# Side-chain swaps in a minibinder against a DUF4242 protein

The target is a bacterial DUF4242 domain-containing protein.

Target sequence: MPKFIIERELPGAGALPQQELKAISQKSCDVLREMGPEVQWLESYITGDKIYCVYIAPNEGLIREHAQKGEFPINSVSRVMNVIDPTTAE

Starting binder sequence: MSERERRAEEALRILRRALRERGRGVTERDIEIILRYLREEAPESAEIYAEWLRSGDPNIAGMAASYLVAVIEALARQ

The predicted pose of the binder on its target:
């Protein structure tokens, strides 16, 4: 099943306290629960000014439906074509 | 209803209107009202959210409103 990376530009996002991140995460989980099991949120990486979210889903349309229902705008969506790490060199 | 609860409800009304308008129409008066709540309840992040709401990009302001609804609803339950 395809994997997608979503980018969101949010200056200062890296400074948000954990309790507030928990509330934001709970909203995302509630939306995913309503949509059913086809969209899986794996993890999100928060840098100083950006959030990178990783999902597994059948298609980009369901990713955008999750964002619309959660009221989370998307800056970009990229399908993951390959994953490499040091073991790829072996 | 306590003053804390009234401030939360007032902030949520503004933020939900901003979401319906896709991040548009947030005034400095609106932000002042929201900050009155956030500076007491979320002081570490209050100014970060305010700057997002002031953004000239409606997508950033809309994201801020969405996050703040979730955050304020969670804080109000405590």
């Amino acid at each position: 099943m395809p994997k997608f990376i979503i980018e969101r530009e949010l200056p200062g996002a890296g400074a948000l306290p954990q309790q507030e991140l928990k509330a934001i995460s709970q909203k995302s989980c509630d939306v995913l629960r309503e949509m059913g099991p086809e969209v899986q949120w794996l993890e999100s990486y928060i840098t100083g000014d950006k959030i990178y979210c990783v999902y597994i889903a059948p298609n980009e349309g369901l990713i955008r439906e999750h964002a619309q229902k959660g009221e989370f705008p998307i800056n970009s969506v990229s399908r993951v074509m390959n994953v490499i790490d040091p073991t790829t060199a072996e | 209803m306590s003053e804390r609860e009234r401030r939360a409800e007032e902030a949520l009304r503004i933020l939900r209107r901003a979401l319906r308008e896709r991040g548009r129409g947030v005034t400095e008066r609106d932000i002042e009202i929201i900050l009155r709540y956030l500076r007491e309840e979320a002081p570490e992040s209050a100014e970060i959210y305010a700057e997002w709401l002031r953004s000239g990009d409606p997508n950033i302001a809309g994201m801020a409103a969405s996050y703040l609804v979730a955050v304020i609803e969670a804080l109000a339950r405590q």

All structures and outcomes described here are computed predictions, and none comes from an experiment.

## 1. What does Y67F do?

The binder's Tyr67, in helix 4, rests against target Ile24. Without its hydroxyl, the design is predicted to bind more tightly and becomes the parent sequence. Phe67 touches target Leu10, Leu16, Ile24, Ile51 and Phe72, while binder Ile48 picks up target Ala15. A nonpolar ring probably settles into this hydrophobic pocket more easily than one with a hydroxyl to bury.

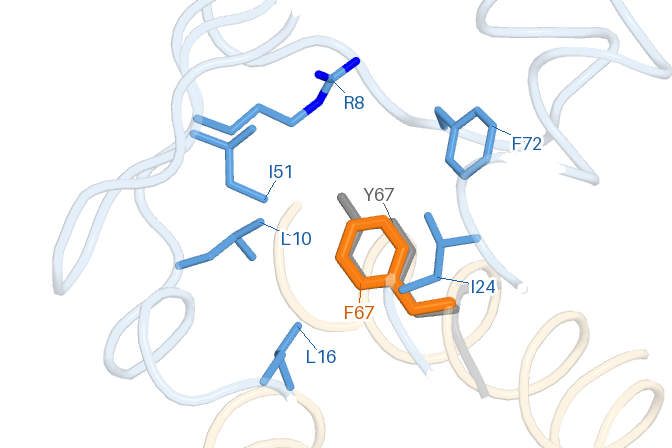
Y67F, with the old side chain gray, the new one orange, and target Arg8, Leu10, Leu16, Ile24, Ile51 and Phe72 blue. The close-ups each come from a single predicted structure, whose polar contacts are dashed; only those that persist from model to model count as bonds in the text.

## 2. How does R77W fare?

Near the end of helix 4, binder Arg77 only grazes target Gln26. Predicted affinity is about the same with tryptophan, and the parent sequence stays. The large ring finds no lasting contact, which suggests that it lies outside the binding surface.

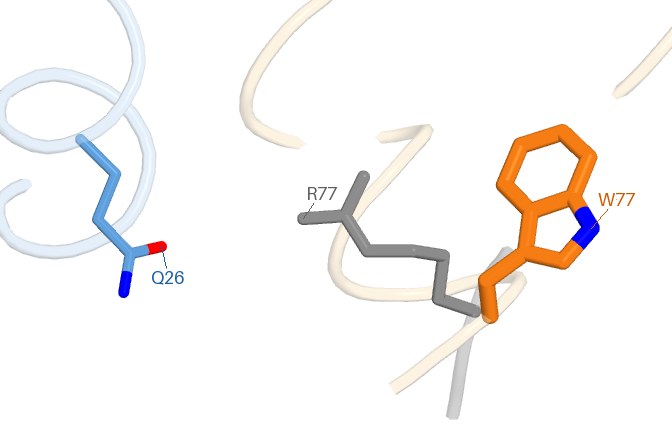
R77W beside target Gln26.

## 3. What happens with F67I?

This swap puts a branched aliphatic group in place of binder Phe67, which sits among target Leu10, Leu16, Ile24, Ile51 and Phe72. The design is predicted to bind more weakly, so phenylalanine stays. Ile67 reaches only target Ile24, and binder Ile48 loses target Ala15 and Leu16. Being hydrophobic seems insufficient without the ring's reach.

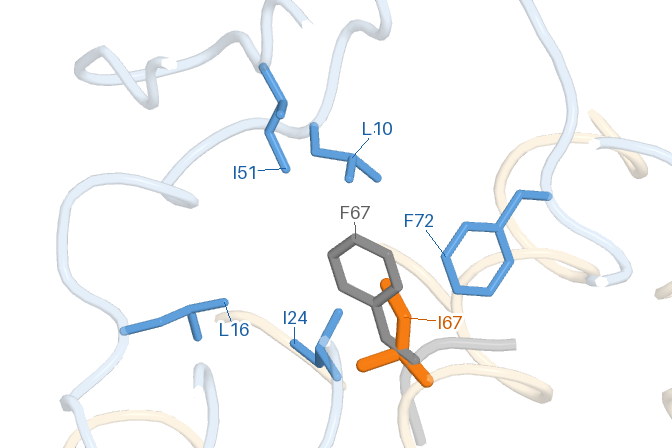
F67I among target Leu10, Leu16, Ile24, Ile51 and Phe72.

## 4. Does E44L change anything?

The binder's Glu44 lies in a loop, against target Pro17. Leucine is predicted to be harmless but offers no advantage and is not kept. It touches the same proline, so this contact probably does not depend on charge.

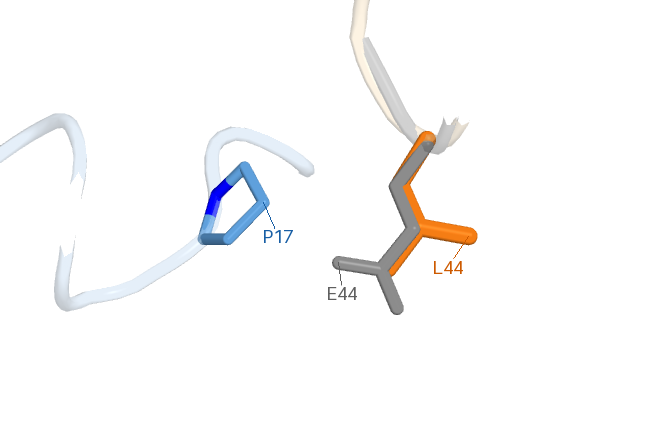
E44L next to target Pro17.

## 5. What follows from Y49E?

In helix 3, binder Tyr49 leans on target Leu16 and Glu20 and hydrogen-bonds to the latter. Predicted affinity is lower with glutamate, and the swap is dropped.

Glu49 gives up those contacts and places its negative charge near target Glu20, so repulsion likely adds to the cost. Nearby packing shifts too: binder Trp52, for instance, gains target Leu16 as binder Ile48 loses it.

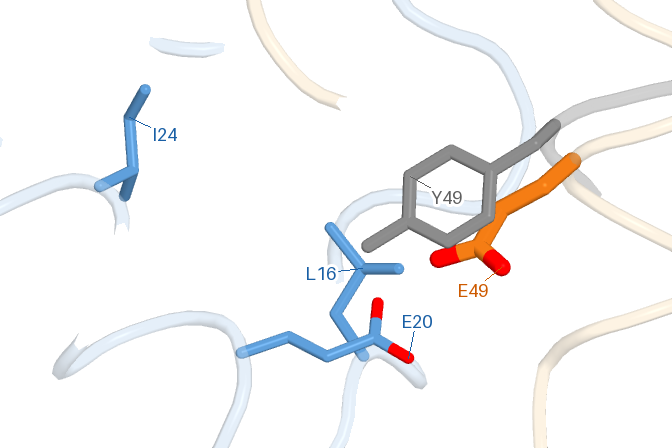
Y49E with target Leu16, Glu20 and Ile24.

## 6. What is the effect of S45Y?

The binder's small loop residue Ser45 forms a hydrogen bond with target Glu20. Tyrosine brings a large predicted loss and is rejected. The complex cannot be modelled reliably, so no new contacts are available to explain the result. One possibility is that the ring is too bulky to put its hydroxyl where serine's sits.

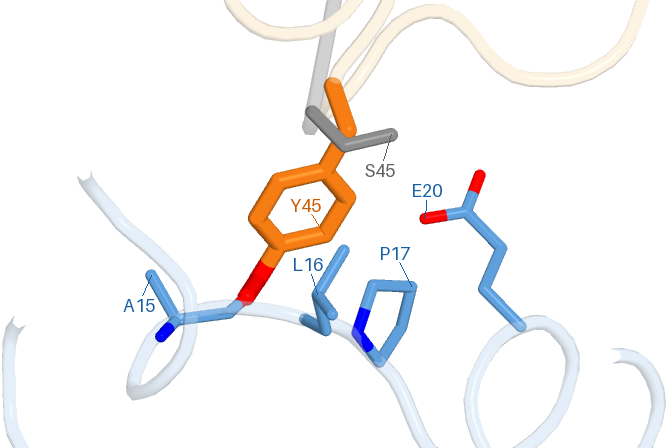
S45Y with target Ala15, Leu16, Pro17 and Glu20.

## 7. What comes of R77F?

This trial returns to binder Arg77 and its faint contact with target Gln26. Phenylalanine leaves predicted binding essentially unchanged, and arginine remains. Like tryptophan, it has no steady partner on the target, so an aromatic ring appears to add little at this end of helix 4.

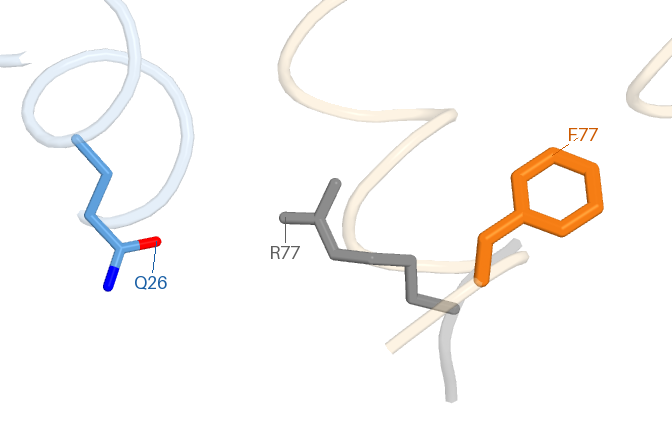
R77F beside target Gln26.

## 8. Does E51N matter?

The binder's Glu51, in helix 3, makes no consistent contact with the target. The shorter, uncharged asparagine is predicted to be harmless, though it is not carried forward. It also stays clear of the target, the likely reason that so little changes.

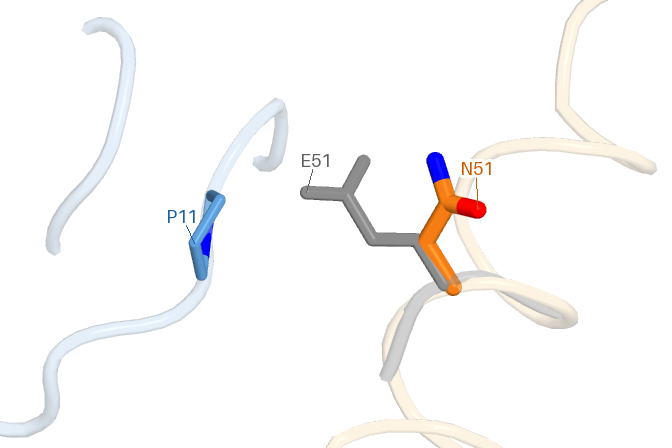
E51N with target Pro11.

## 9. How does the design respond to V71N?

In helix 4, binder Val71 nestles against target Glu20 and Ile24. With asparagine the design is predicted to bind much more weakly, so valine stays. Asn71 keeps target Glu20 but loses Ile24, and binder Glu44 parts from target Pro17. A polar amide is probably a poor replacement for methyl groups beside the target's isoleucine.

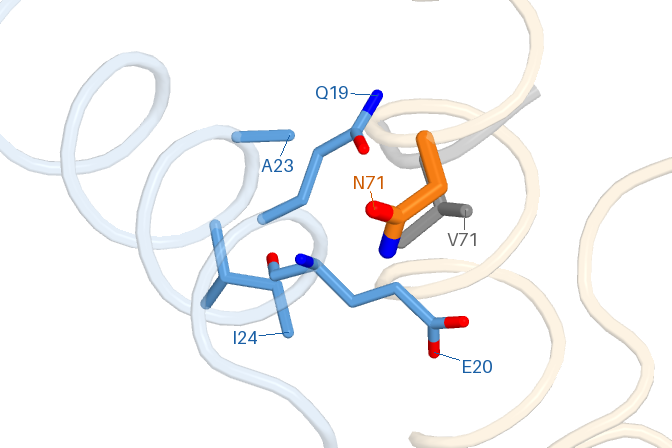
V71N with target Gln19, Glu20, Ala23 and Ile24.

## 10. What does W52F bring?

From helix 3, binder Trp52 covers target Leu10, Pro11 and Ala13 and hydrogen-bonds to the backbone of Pro11. Predicted affinity is far lower with phenylalanine, which is discarded.

Phe52 still touches target Leu10 and Pro11, but the hydrogen bond and the Ala13 contact disappear. Binder Ile48 and Ser66 also lose target Leu16 and Phe72, respectively. Both the indole's breadth and its NH donor may matter, although this swap cannot separate them.

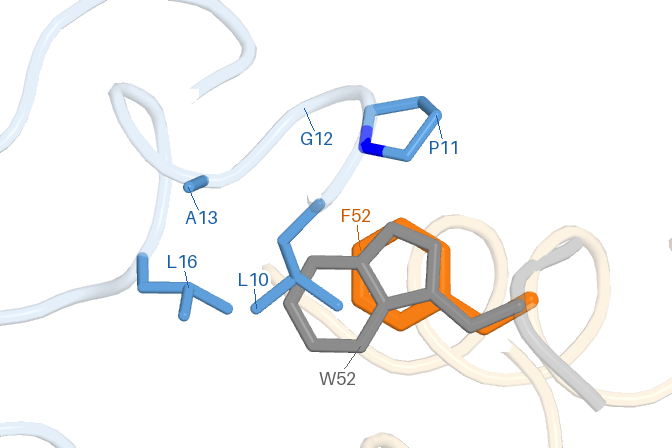
W52F with target Leu10, Pro11, Gly12, Ala13 and Leu16.

## 11. How does L19K turn out?

The binder's Leu19, in helix 1, lies against target Glu71. Lysine gives neither a predicted gain nor a loss, and the parent sequence stands. Lys19 keeps the contact and adds a salt bridge to that glutamate, but it also approaches the positive target Lys27. Attraction and repulsion may cancel.

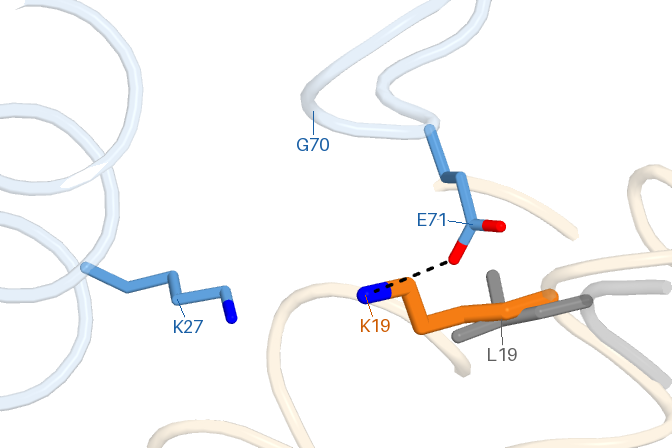
L19K with target Lys27, Gly70 and Glu71.

## 12. Does A42R make a difference?

The binder's loop residue Ala42 just brushes target Glu20. Predicted affinity holds level with arginine, so the swap is set aside. Arg42 lies along that glutamate and forms a salt bridge with it, while binder Ser45 and Ala70 gain packing against target Pro17 and Ile24, respectively. These contacts do not explain the flat result, though stripping water from charges can cost as much as pairing them returns.

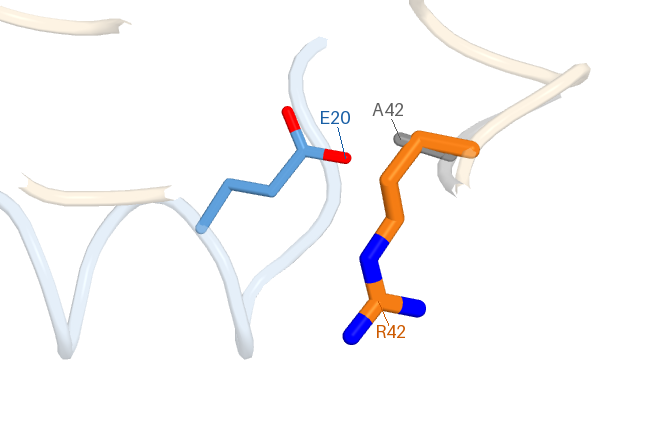
A42R beside target Glu20.

## 13. Where does A70F lead?

In helix 4, binder Ala70 lightly touches target Ala23, Ile24 and Lys27. Phenylalanine is predicted to be very harmful, and alanine is retained. The ring meets target Ile24, Lys27 and Phe72, but binder Ile48 and Phe67 both lose target Leu16, and binder Ser66 loses target Phe72. The added bulk probably wedges the surfaces apart.

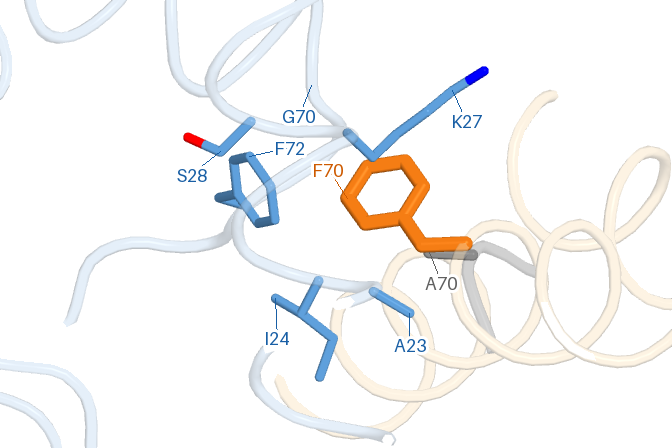
A70F with target Ala23, Ile24, Lys27, Ser28, Gly70 and Phe72.

## 14. What is the result of I60V?

The binder's Ile60, early in helix 4, skims target Glu9 and Leu10. Trimming it to valine is predicted to be harmless, and the parent sequence is unchanged. Val60 makes the same faint contacts, suggesting that isoleucine's extra carbon contributes little.

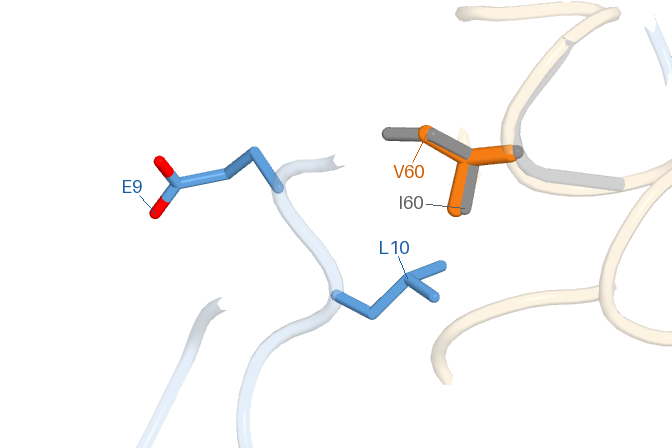
I60V near target Glu9 and Leu10.

## 15. How does I60Q compare?

Here a polar amide replaces binder Ile60, with its light touch on target Glu9 and Leu10. Predicted affinity is higher, and this design becomes the parent sequence.

Gln60 itself only grazes target Glu9, Leu10 and Pro11. Elsewhere, binder Asn59 gains a hydrogen bond to target Asn75, and binder Ala70 settles against target Ile24. Binder Tyr49, Trp52 and Phe67 give up packing against target Glu20, Pro11 and Leu10, respectively. The benefit may be indirect, with a flexible polar side chain letting the helix sit differently.

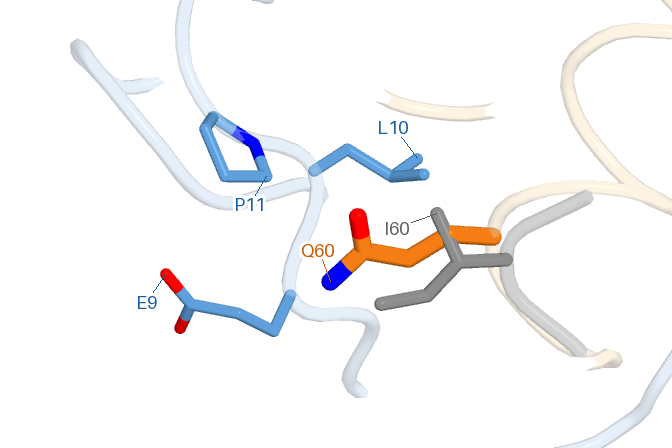
I60Q near target Glu9, Leu10 and Pro11.

## 16. What does Q60Y do?

The binder's new Gln60 sits loosely beside target Glu9, Leu10 and Pro11. Tyrosine causes a large predicted loss, so glutamine stays.

Tyr60 presses against target Glu9 and Pro11 and hydrogen-bonds to the Glu9 backbone. However, the bond from binder Asn59 to target Asn75 breaks, and binder Met63 and Ile48 lose target Phe72 and Ala15, respectively. The rigid ring seems to make its own contacts at the expense of the wider fit.

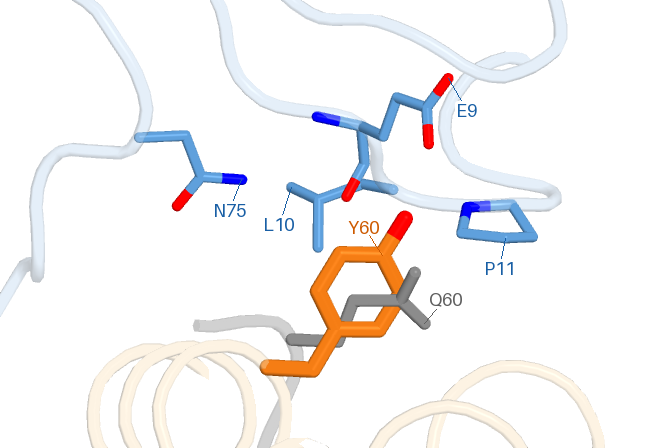
Q60Y with target Glu9, Leu10, Pro11 and Asn75.

## 17. How does E51N fare in the current parent sequence?

The binder's Glu51 now makes marginal contact with target Pro11. Asparagine again leaves predicted affinity about the same and is not adopted. Asn51 has no stable target contact, so this position still appears peripheral.

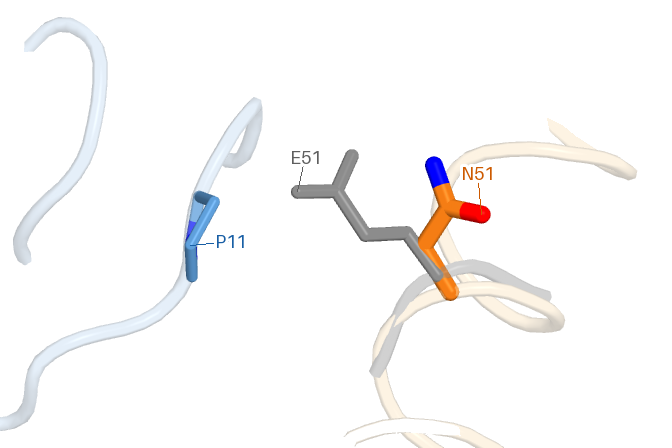
E51N with target Pro11.

## Which design comes out best?

The best design carries Y67F/I60Q and is predicted to bind far more tightly than the starting binder, with a confidently modelled interface.

Final binder sequence: MSERERRAEEALRILRRALRERGRGVTERDIEIILRYLREEAPESAEIYAEWLRSGDPNQAGMAASFLVAVIEALARQ

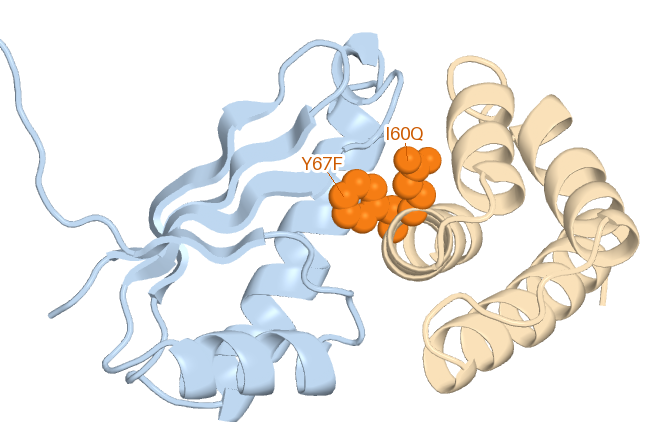
The final complex, with the target pale blue, the binder pale orange and the side chains changed by Y67F/I60Q as orange spheres.

## What does this target want from a binder?

The predictions favor a closely fitted hydrophobic center. Binder position 67 does better with phenylalanine than with tyrosine or isoleucine, reaching target Leu16, Ile24 and Ile51. Nonpolar Val71 and small Ala70 on the binder suit the surface around target Ile24, and binder Trp52 supplies both a broad ring and a hydrogen bond to the target's Pro11 backbone. Binder Ile48 and Met63 add packing, though neither is varied here.

Around that center, the predictions favor the binder's uncharged hydrogen-bond donors Ser45 and Tyr49 facing target Glu20, and a flexible glutamine at binder position 60. The swaps tried at binder positions 19, 42, 44, 51 and 77 make little predicted difference, even when they add a salt bridge.

On the binder, the predictions argue against a negative charge at 49, a polar amide at 71, a smaller ring without a donor at 52, and bulky aromatics at 45, 60 or 70.